# Tuning a minibinder against a Natronorubrum universal stress protein

Target sequence: MYHILVPVDEHVDRAQMELDYLKSLPADRDATQITVAHAYENEPRDDRPVERPEAVRVAIRELEADGFAVQHREISGPPSDGIISLADDLEADAIVMAGRKRAPTAKVVFGSVTQSVILNSTCPVTVVGISE

Starting binder sequence: MKKYKKLIKKVLKLMSELFEKNPDFVVIFTFHNGGGPFVEFVIDFEKKKGKKIKKRFITFAAHSKNEDEVVSFLLLIIKYLEKLLEELK

The two are predicted to dock like this:
């Protein structure tokens, strides 16, 4: 079973870029598991909002519709450390991250969390830029 | 200290510039720190919605635990991206 960790925050456009890449993979859906990992920016809460962000709901729905086995995890603490720890705990084979569109332009930006994950992860990190 | 930290930031910046000027490109950068750098750079030409177009992939791939070789590959990728951006002006 090939396991991909996909960090998702509140930005739907970022999630969509990740989804477009994942759906383009020639991988056997039956042999691939995706973990959608939601990262809260500043909060290790026990009592968080009951609603998943739209980006997380969209990611899970569309990846399941494309035939992937999908699970959801919450990341606590600093986002980059949490992403790296979760990847290690899950024995993930890859991490997939996209850039973020920066208003008011359509410019895609790869932020400090992405850079830190690239530099410190023990598994491959794929960073994608895909236009809409 | 990882000598390639600054170079990875440069690659990501050039990827952003490429997308800004050429939204038809798909650019993928994969980095693997644990087993040595595996650097893959793919350019995908997707011309129209709803139609499949012949794709062109350009791949730089390296596998090395030697930090100086990682730096050399990142510099090569940066030089290529800078040349591509210049050609697309």
């Amino acid at each position: 079973m090939y396991h991909i960790l996909v960090p998702v925050d509140e930005h739907v456009d970022r999630a969509q870029m990740e989804l477009d890449y994942l759906k383009s993979l020639p991988a056997d859906r039956d042999a691939t598991q995706i973990t959608v990992a939601h990262a809260y920016e500043n909060e290790p809460r026990d009592d968080r909002p009951v609603e998943r962000p739209e980006a997380v709901r969209v990611a899970i729905r569309e990846l399941e519709a494309d035939g992937f086995a999908v699970q959801h995890r919450e990341i606590s603490g600093p986002p980059s450390d949490g992403i790296i720890s979760l990847a290690d705990d899950l024995e993930a084979d890859a991490i997939v991250m996209a850039g973020r569109k920066r208003a008011p332009t359509a410019k895609v930006v790869f932020g400090s969390v992405t850079q830190s994950v690239i530099l410190n992860s023990t598994c491959p990190v794929t960073v994608v830029g895909i236009s809409e | 200290m990882k000598k390639y930290k600054k170079l990875i930031k440069k690659v990501l910046k050039l990827m952003s510039e490429l997308f800004e000027k050429n939204p038809d490109f798909v650019v993928i950068f994969t980095f693997h720190n644990g087993g040595g750098p595996f650097v893959e750079f793919v350019i995908d030409f997707e011309k129209k919605k709803g139609k499949k177009i012949k794709k062109r992939f350009i791949t730089f791939a390296a596998h090395s635990k030697n930090e100086d070789e990682v730096v050399s590959f990142l510099l090569l990728i940066i030089k290529y991206l800078e040349k591509l951006l210049e050609e697309l002006k």

The site on this universal stress protein has two parts. The binder's first strand pairs with the target strand running from Val125 to Ser131, while its first helix covers a largely hydrophobic patch around target Phe110, Ile118 and Leu119. The binder has 89 residues; below, Tyr21 and all residues numbered above 100 belong to the target, and the others to the binder.

All structures and binding effects here, however plausible, are computed rather than measured. Each mutant is made from and compared with the working design, meaning the best so far.

## Mutant 1

Q: Does V27I+F31M+H32R hurt or help binding?

A: It is predicted to hurt, and no reliable bound structure emerges. Originally, Val27 and Phe31 pair with the backbone of target Gly129 and Val125, Phe31 touches Ile118, and His32 hydrogen-bonds to the Thr122 backbone. All three sit in the pairing strand, and their effects cannot be separated.

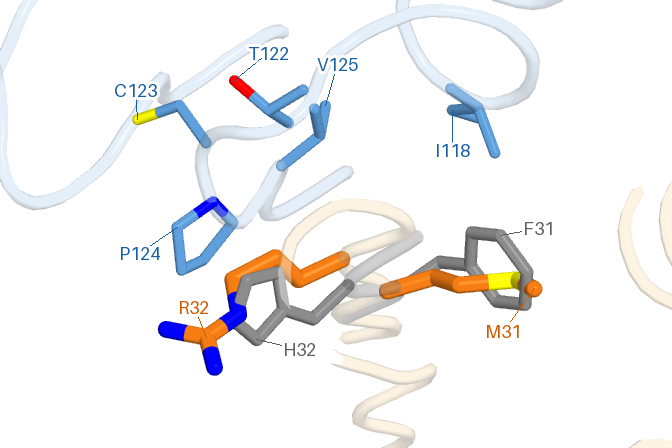
F31M and H32R near target Ile118 and Thr122 to Val125, with old side chains gray, new ones orange and target residues blue. These views use one predicted model apiece and draw its polar contacts as dashes; the description keeps to bonds found in a majority of the models.

## Mutant 2

Q: Does H32F raise, lower or preserve binding?

A: It roughly preserves predicted binding and is not kept. At the end of the first strand, phenylalanine still rests against target Cys123 and Pro124 but exchanges the hydrogen bond to Thr122 for packing, apparently an even trade.

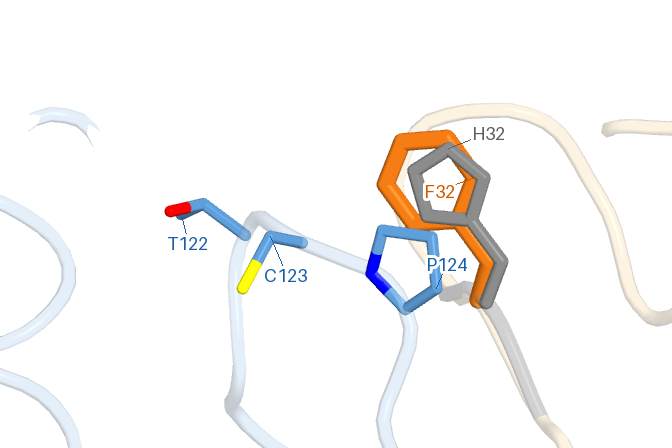
H32F beside target Thr122, Cys123 and Pro124.

## Mutant 3

Q: Is I8M+F19R+I28K better than, worse than or the same as the working design?

A: Worse, by prediction, and the binder's placement becomes uncertain. Helix residues Ile8 and Phe19 normally meet target Ile118 and Gly129/Ile130 respectively, while strand residue Ile28 meets Tyr21 and Val128. Putting charges into two hydrophobic contacts is a plausible cause.

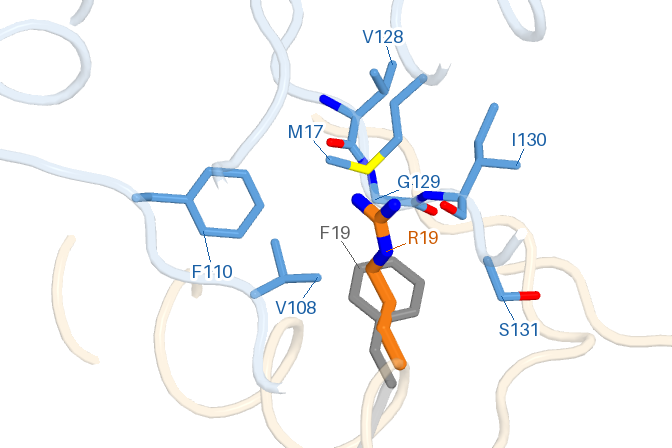
F19R, overlaid on the earlier design's pose, near target Val108, Phe110, Gly129 and Ile130.

## Mutant 4

Q: What happens to binding with T30F?

A: It is expected to go down, with no dependable model of the complex. Thr30, in the first strand, both touches and hydrogen-bonds to target Thr126. Phenylalanine lacks the hydroxyl and may be too bulky here.

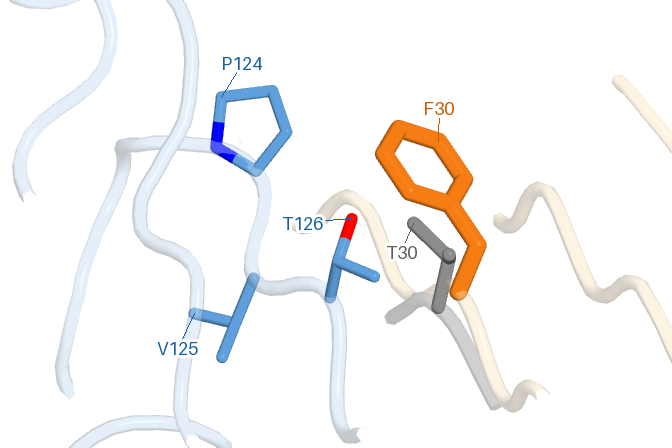
T30F opposite target Pro124, Val125 and Thr126.

## Mutant 5

Q: Does the E20N mutant lose or gain affinity?

A: It gains a great deal of predicted affinity and becomes the working design. Glu20, in the first helix, only grazes target Lys107. Asn20 settles against Lys107 and Val108 and hydrogen-bonds to the Val108 backbone, while binder Ser16 picks up contact with Phe110. Unlike a carboxylate, an amide can donate a hydrogen bond, which may explain the gain.

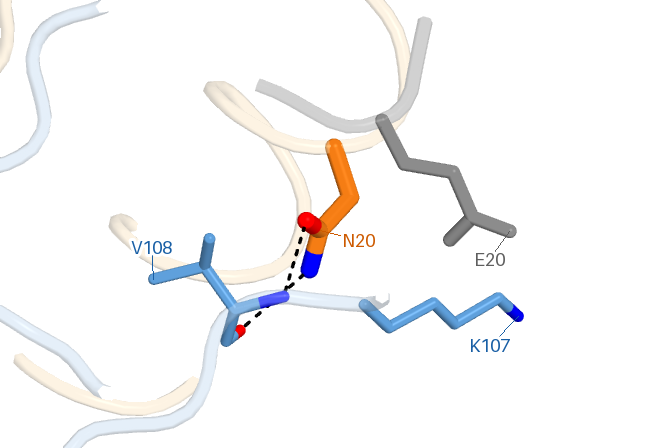
E20N beside target Lys107 and Val108.

## Mutant 6

Q: Should I worry about what I28S does to binding?

A: Yes, binding is predicted to worsen. Strand residue Ile28 spans target Tyr21 and Val128, whereas serine reaches only Val128. A small polar side chain probably leaves the tyrosine ring uncovered.

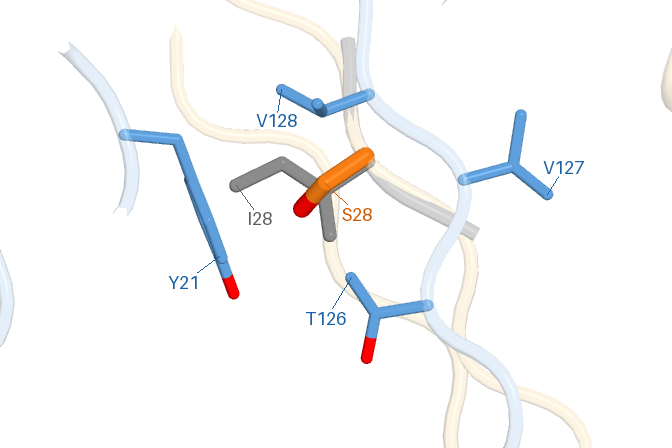
I28S near target Tyr21 and Thr126 to Val128.

## Mutant 7

Q: Does K9L+F29L+H32F help or hurt binding?

A: It hurts in the prediction. In the helix, Leu9 lies against target Gln115 and Leu119, which lysine hardly reaches. In the strand, Leu29 keeps its backbone pairing with Val127, but Phe32 retains only Pro124, losing Thr122 and Cys123. H32F alone is neutral in mutant 2, so suspicion falls on the other changes or the combination.

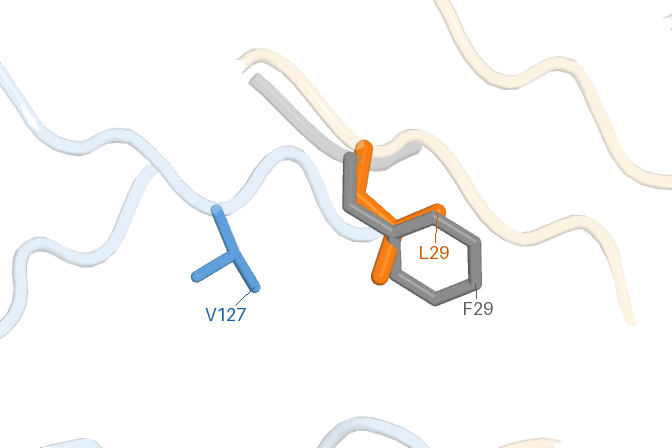
F29L opposite target Val127.

## Mutant 8

Q: Is binding raised, lowered or preserved by M15W?

A: Predicted binding is sharply lowered, and the binder cannot be placed with confidence. Met15 extends from the helix to target Phe110. A flexible methionine may fit a space that a large, rigid indole cannot.

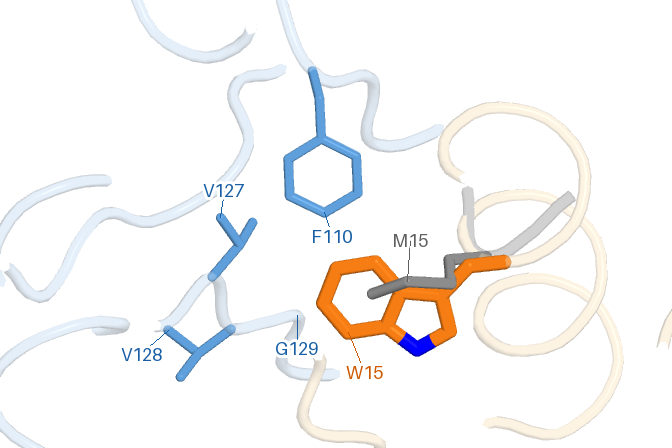
M15W near target Phe110 and Val127 to Gly129.

## Mutant 9

Q: Is K9L+F19L+P23E+H32F better, worse or the same for binding?

A: Better, as computed, and all four changes carry forward. Leu9 covers target Gln115 and Leu119, and Leu19 adds Phe110 to its position's existing contacts. Loop residue Glu23 keeps a backbone hydrogen bond to Ser131, and Phe32 lies along Thr122 to Pro124. Elsewhere, binder Phe25 gains backbone bonds to Ser131, although Asn20 loses its packing on Val108.

No single change can take the credit. Since K9L and H32F also appear in mutant 7, F29L becomes the likelier culprit there.

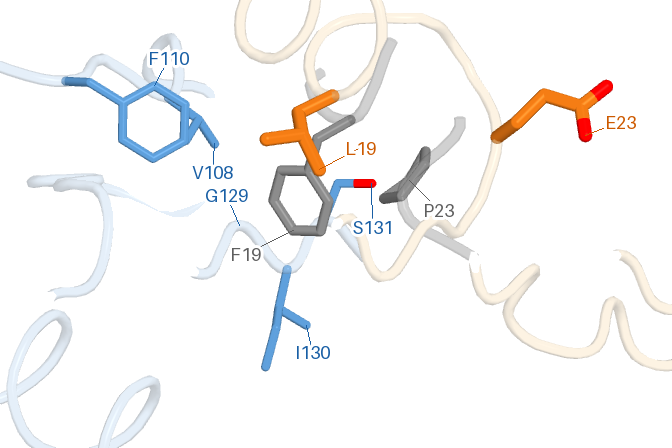
F19L and P23E near target Val108, Phe110 and Gly129 to Ser131.

## Mutant 10

Q: What happens to binding with I8Y+L19A+E23D+K55M?

A: It is predicted to fall steeply, leaving no trustworthy bound structure. Tyrosine may crowd target Ile118 and Leu119, and alanine probably cannot fill Leu19's place among Val108, Phe110 and Ile130. Glu23 bonds through its backbone, and Lys55, in the third strand, has no lasting target contact, so the helix changes are the main suspects.

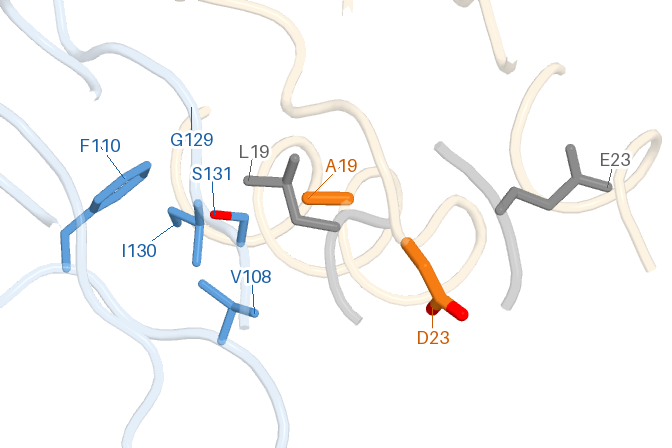
L19A and E23D near target Val108, Phe110 and Gly129 to Ser131.

## Mutant 11

Q: Does I28M gain or lose affinity relative to the working design?

A: Neither is predicted, so Ile28 stays. Both side chains reach from the strand to target Tyr21. Together with the serine result, this suggests that hydrophobic reach matters more than exact shape.

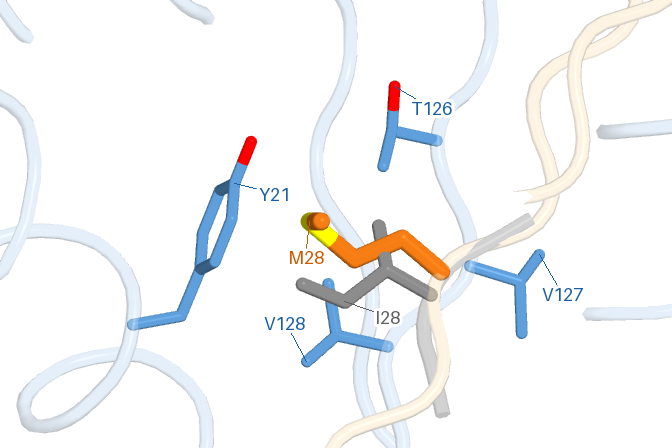
I28M near target Tyr21 and Thr126 to Val128.

## Mutant 12

Q: Is I8F any cause for concern?

A: Yes, binding is predicted to worsen greatly, and the modelled complex becomes unreliable. Ile8 nestles from the helix against target Ile118 and Leu119. Space is probably tight, which also fits the poorer mutants carrying methionine or tyrosine here.

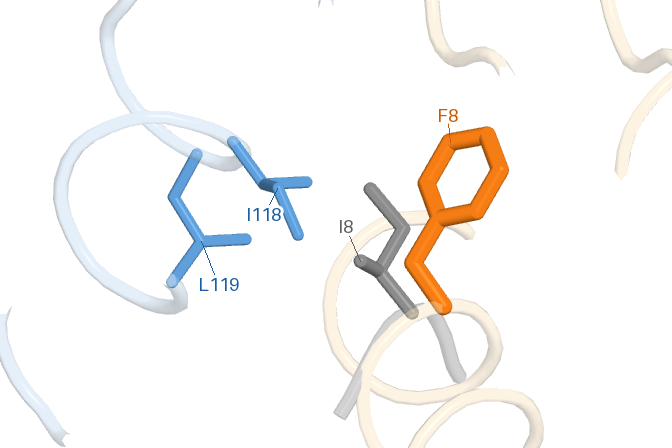
I8F beside target Ile118 and Leu119.

## Mutant 13

Q: Does L9I hurt or help binding?

A: Neither, by prediction, and Leu9 stays. Both isomers contact target Gln115 and Leu119, so this helix position seems indifferent to where the side chain branches.

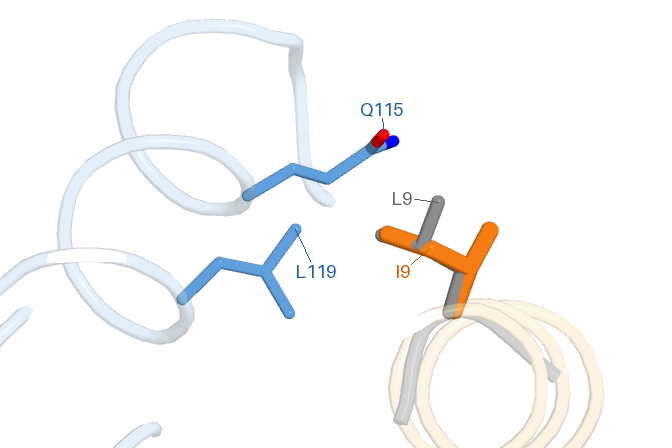
L9I beside target Gln115 and Leu119.

## Mutant 14

Q: Does D24G raise, lower or preserve binding?

A: It raises predicted binding and joins the working design. Asp24, at the start of the first strand, leans on target Glu132. Gly24 instead makes backbone hydrogen bonds to Ser131, while binder Glu23 gives up its own. Glycine's flexibility may ease the pairing, and removing an acid beside Glu132 may relieve repulsion.

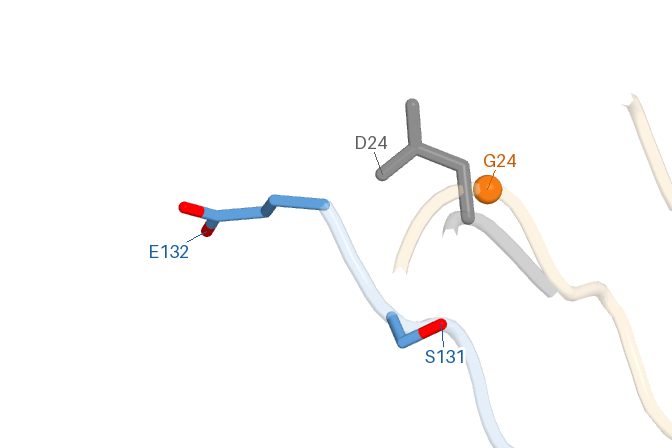
D24G near target Ser131 and Glu132.

## Mutant 15

Q: Is K5E+F25H+F31W+G34A better, worse or the same for binding?

A: Worse, as modelled. Helix residue Glu5 still touches target Leu119, strand residues His25 and Trp31 still pair with Ser131 and Val125, and Trp31 keeps Ile118. Loop residue Ala34, like glycine, merely brushes Thr122. These contacts do not explain the decline.

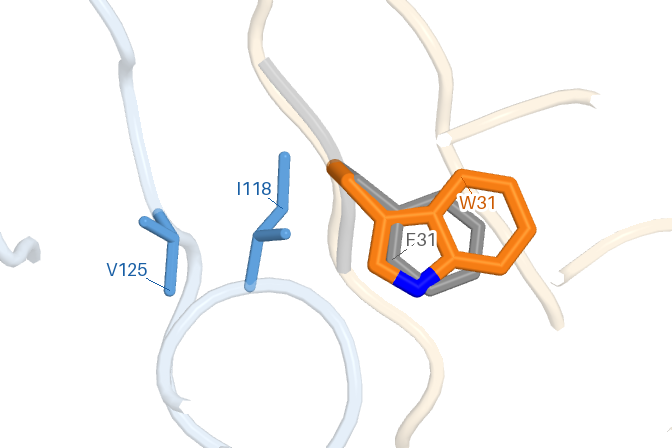
F31W beside target Ile118 and Val125.

## Mutant 16

Q: What happens to binding with E23K+V27I+I58F?

A: It is expected to go up, and all three changes are kept. Lys23 stays against target Glu132, Ile27 keeps the backbone pairing with Gly129, and position 58, in the third strand, still makes no consistent target contact. Binder Ile28 regains Val128. A positive charge beside Glu132 plausibly helps, but none of these changes is tested alone.

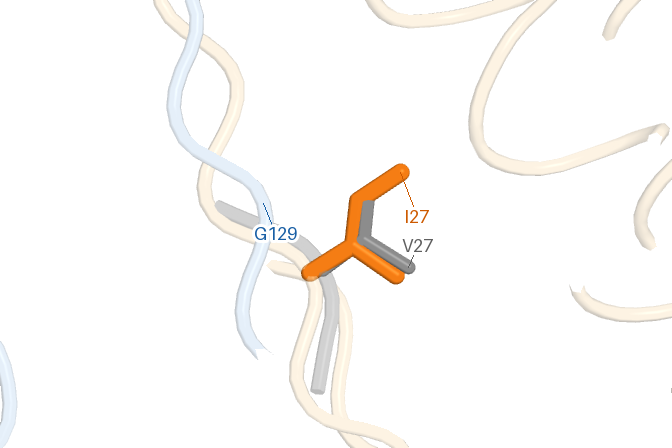
V27I opposite target Gly129.

## Mutant 17

Q: Does K5E+V26A+F29L lose or gain affinity?

A: It loses a great deal of predicted affinity. Glu5 keeps target Leu119, but in the strand Ala26 scarcely reaches Ile130, and Leu29 loses Ile118 while still pairing with Val127. Nearby packing shifts too: binder Leu12 moves from Val127 to Ile118, Met15 and Phe31 pick up Val127, and Asn20 and Phe32 lose packing on Val108 and Thr122. Smaller strand side chains may leave the interface underfilled, though K5E could contribute.

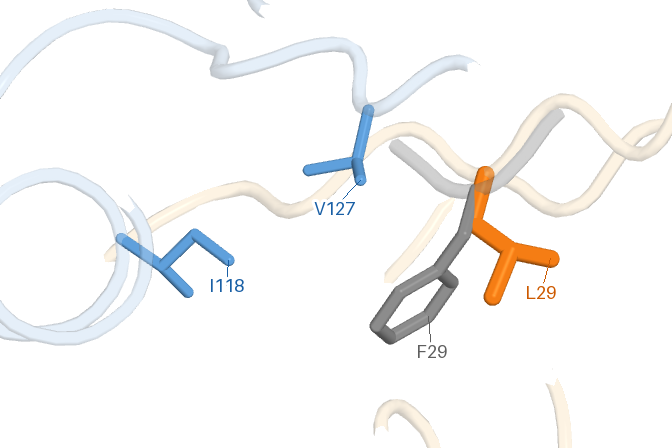
F29L near target Ile118 and Val127.

## What this target wants

The best design overall is mutant 16, with a confidently modelled interface and far better predicted binding than the start. It carries K9L+F19L+E20N+P23K+D24G+V27I+H32F+I58F.

Final binder sequence: MKKYKKLILKVLKLMSELLNKNKGFVIIFTFFNGGGPFVEFVIDFEKKKGKKIKKRFFTFAAHSKNEDEVVSFLLLIIKYLEKLLEELK

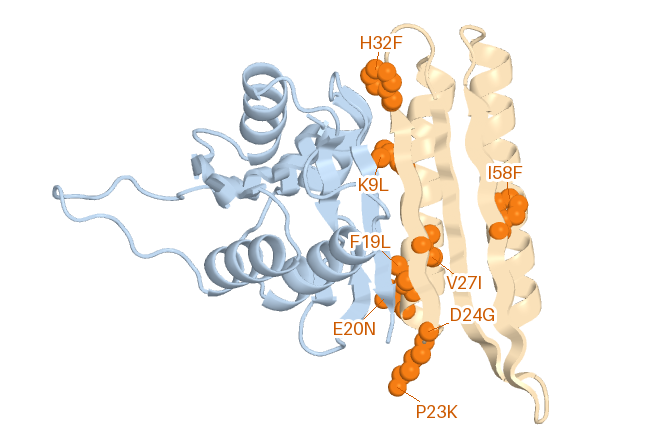
The final complex, with the target pale blue, the binder pale orange and side chains that differ from the start as orange spheres.

The predictions favor a binder strand whose backbone pairs with target Val125, Val127, Gly129 and Ser131, beginning at a flexible Gly24. Its side chains matter too: isoleucine or methionine at 28 reaches Tyr21, and Thr30 bonds to Thr126. Val26, Phe29 and Phe31 cover Ile130 and Ile118, though evidence for them, and for Lys23 beside Glu132, comes from combined changes. Position 32 accepts histidine or phenylalanine.

On the helix, they favor medium-sized hydrophobic residues: Ile8 and leucine or isoleucine at 9 against target Leu119, with Met15, Leu19 and the unvaried Leu12 around Phe110. Asn20 supplies a hydrogen bond to the Val108 backbone.

They argue against bulky aromatics at binder positions 8, 15 and 30, serine at 28, and acids at 20 and 24. Less directly, they discourage glutamate at 5, alanine or arginine at 19, and smaller side chains at 26 and 29.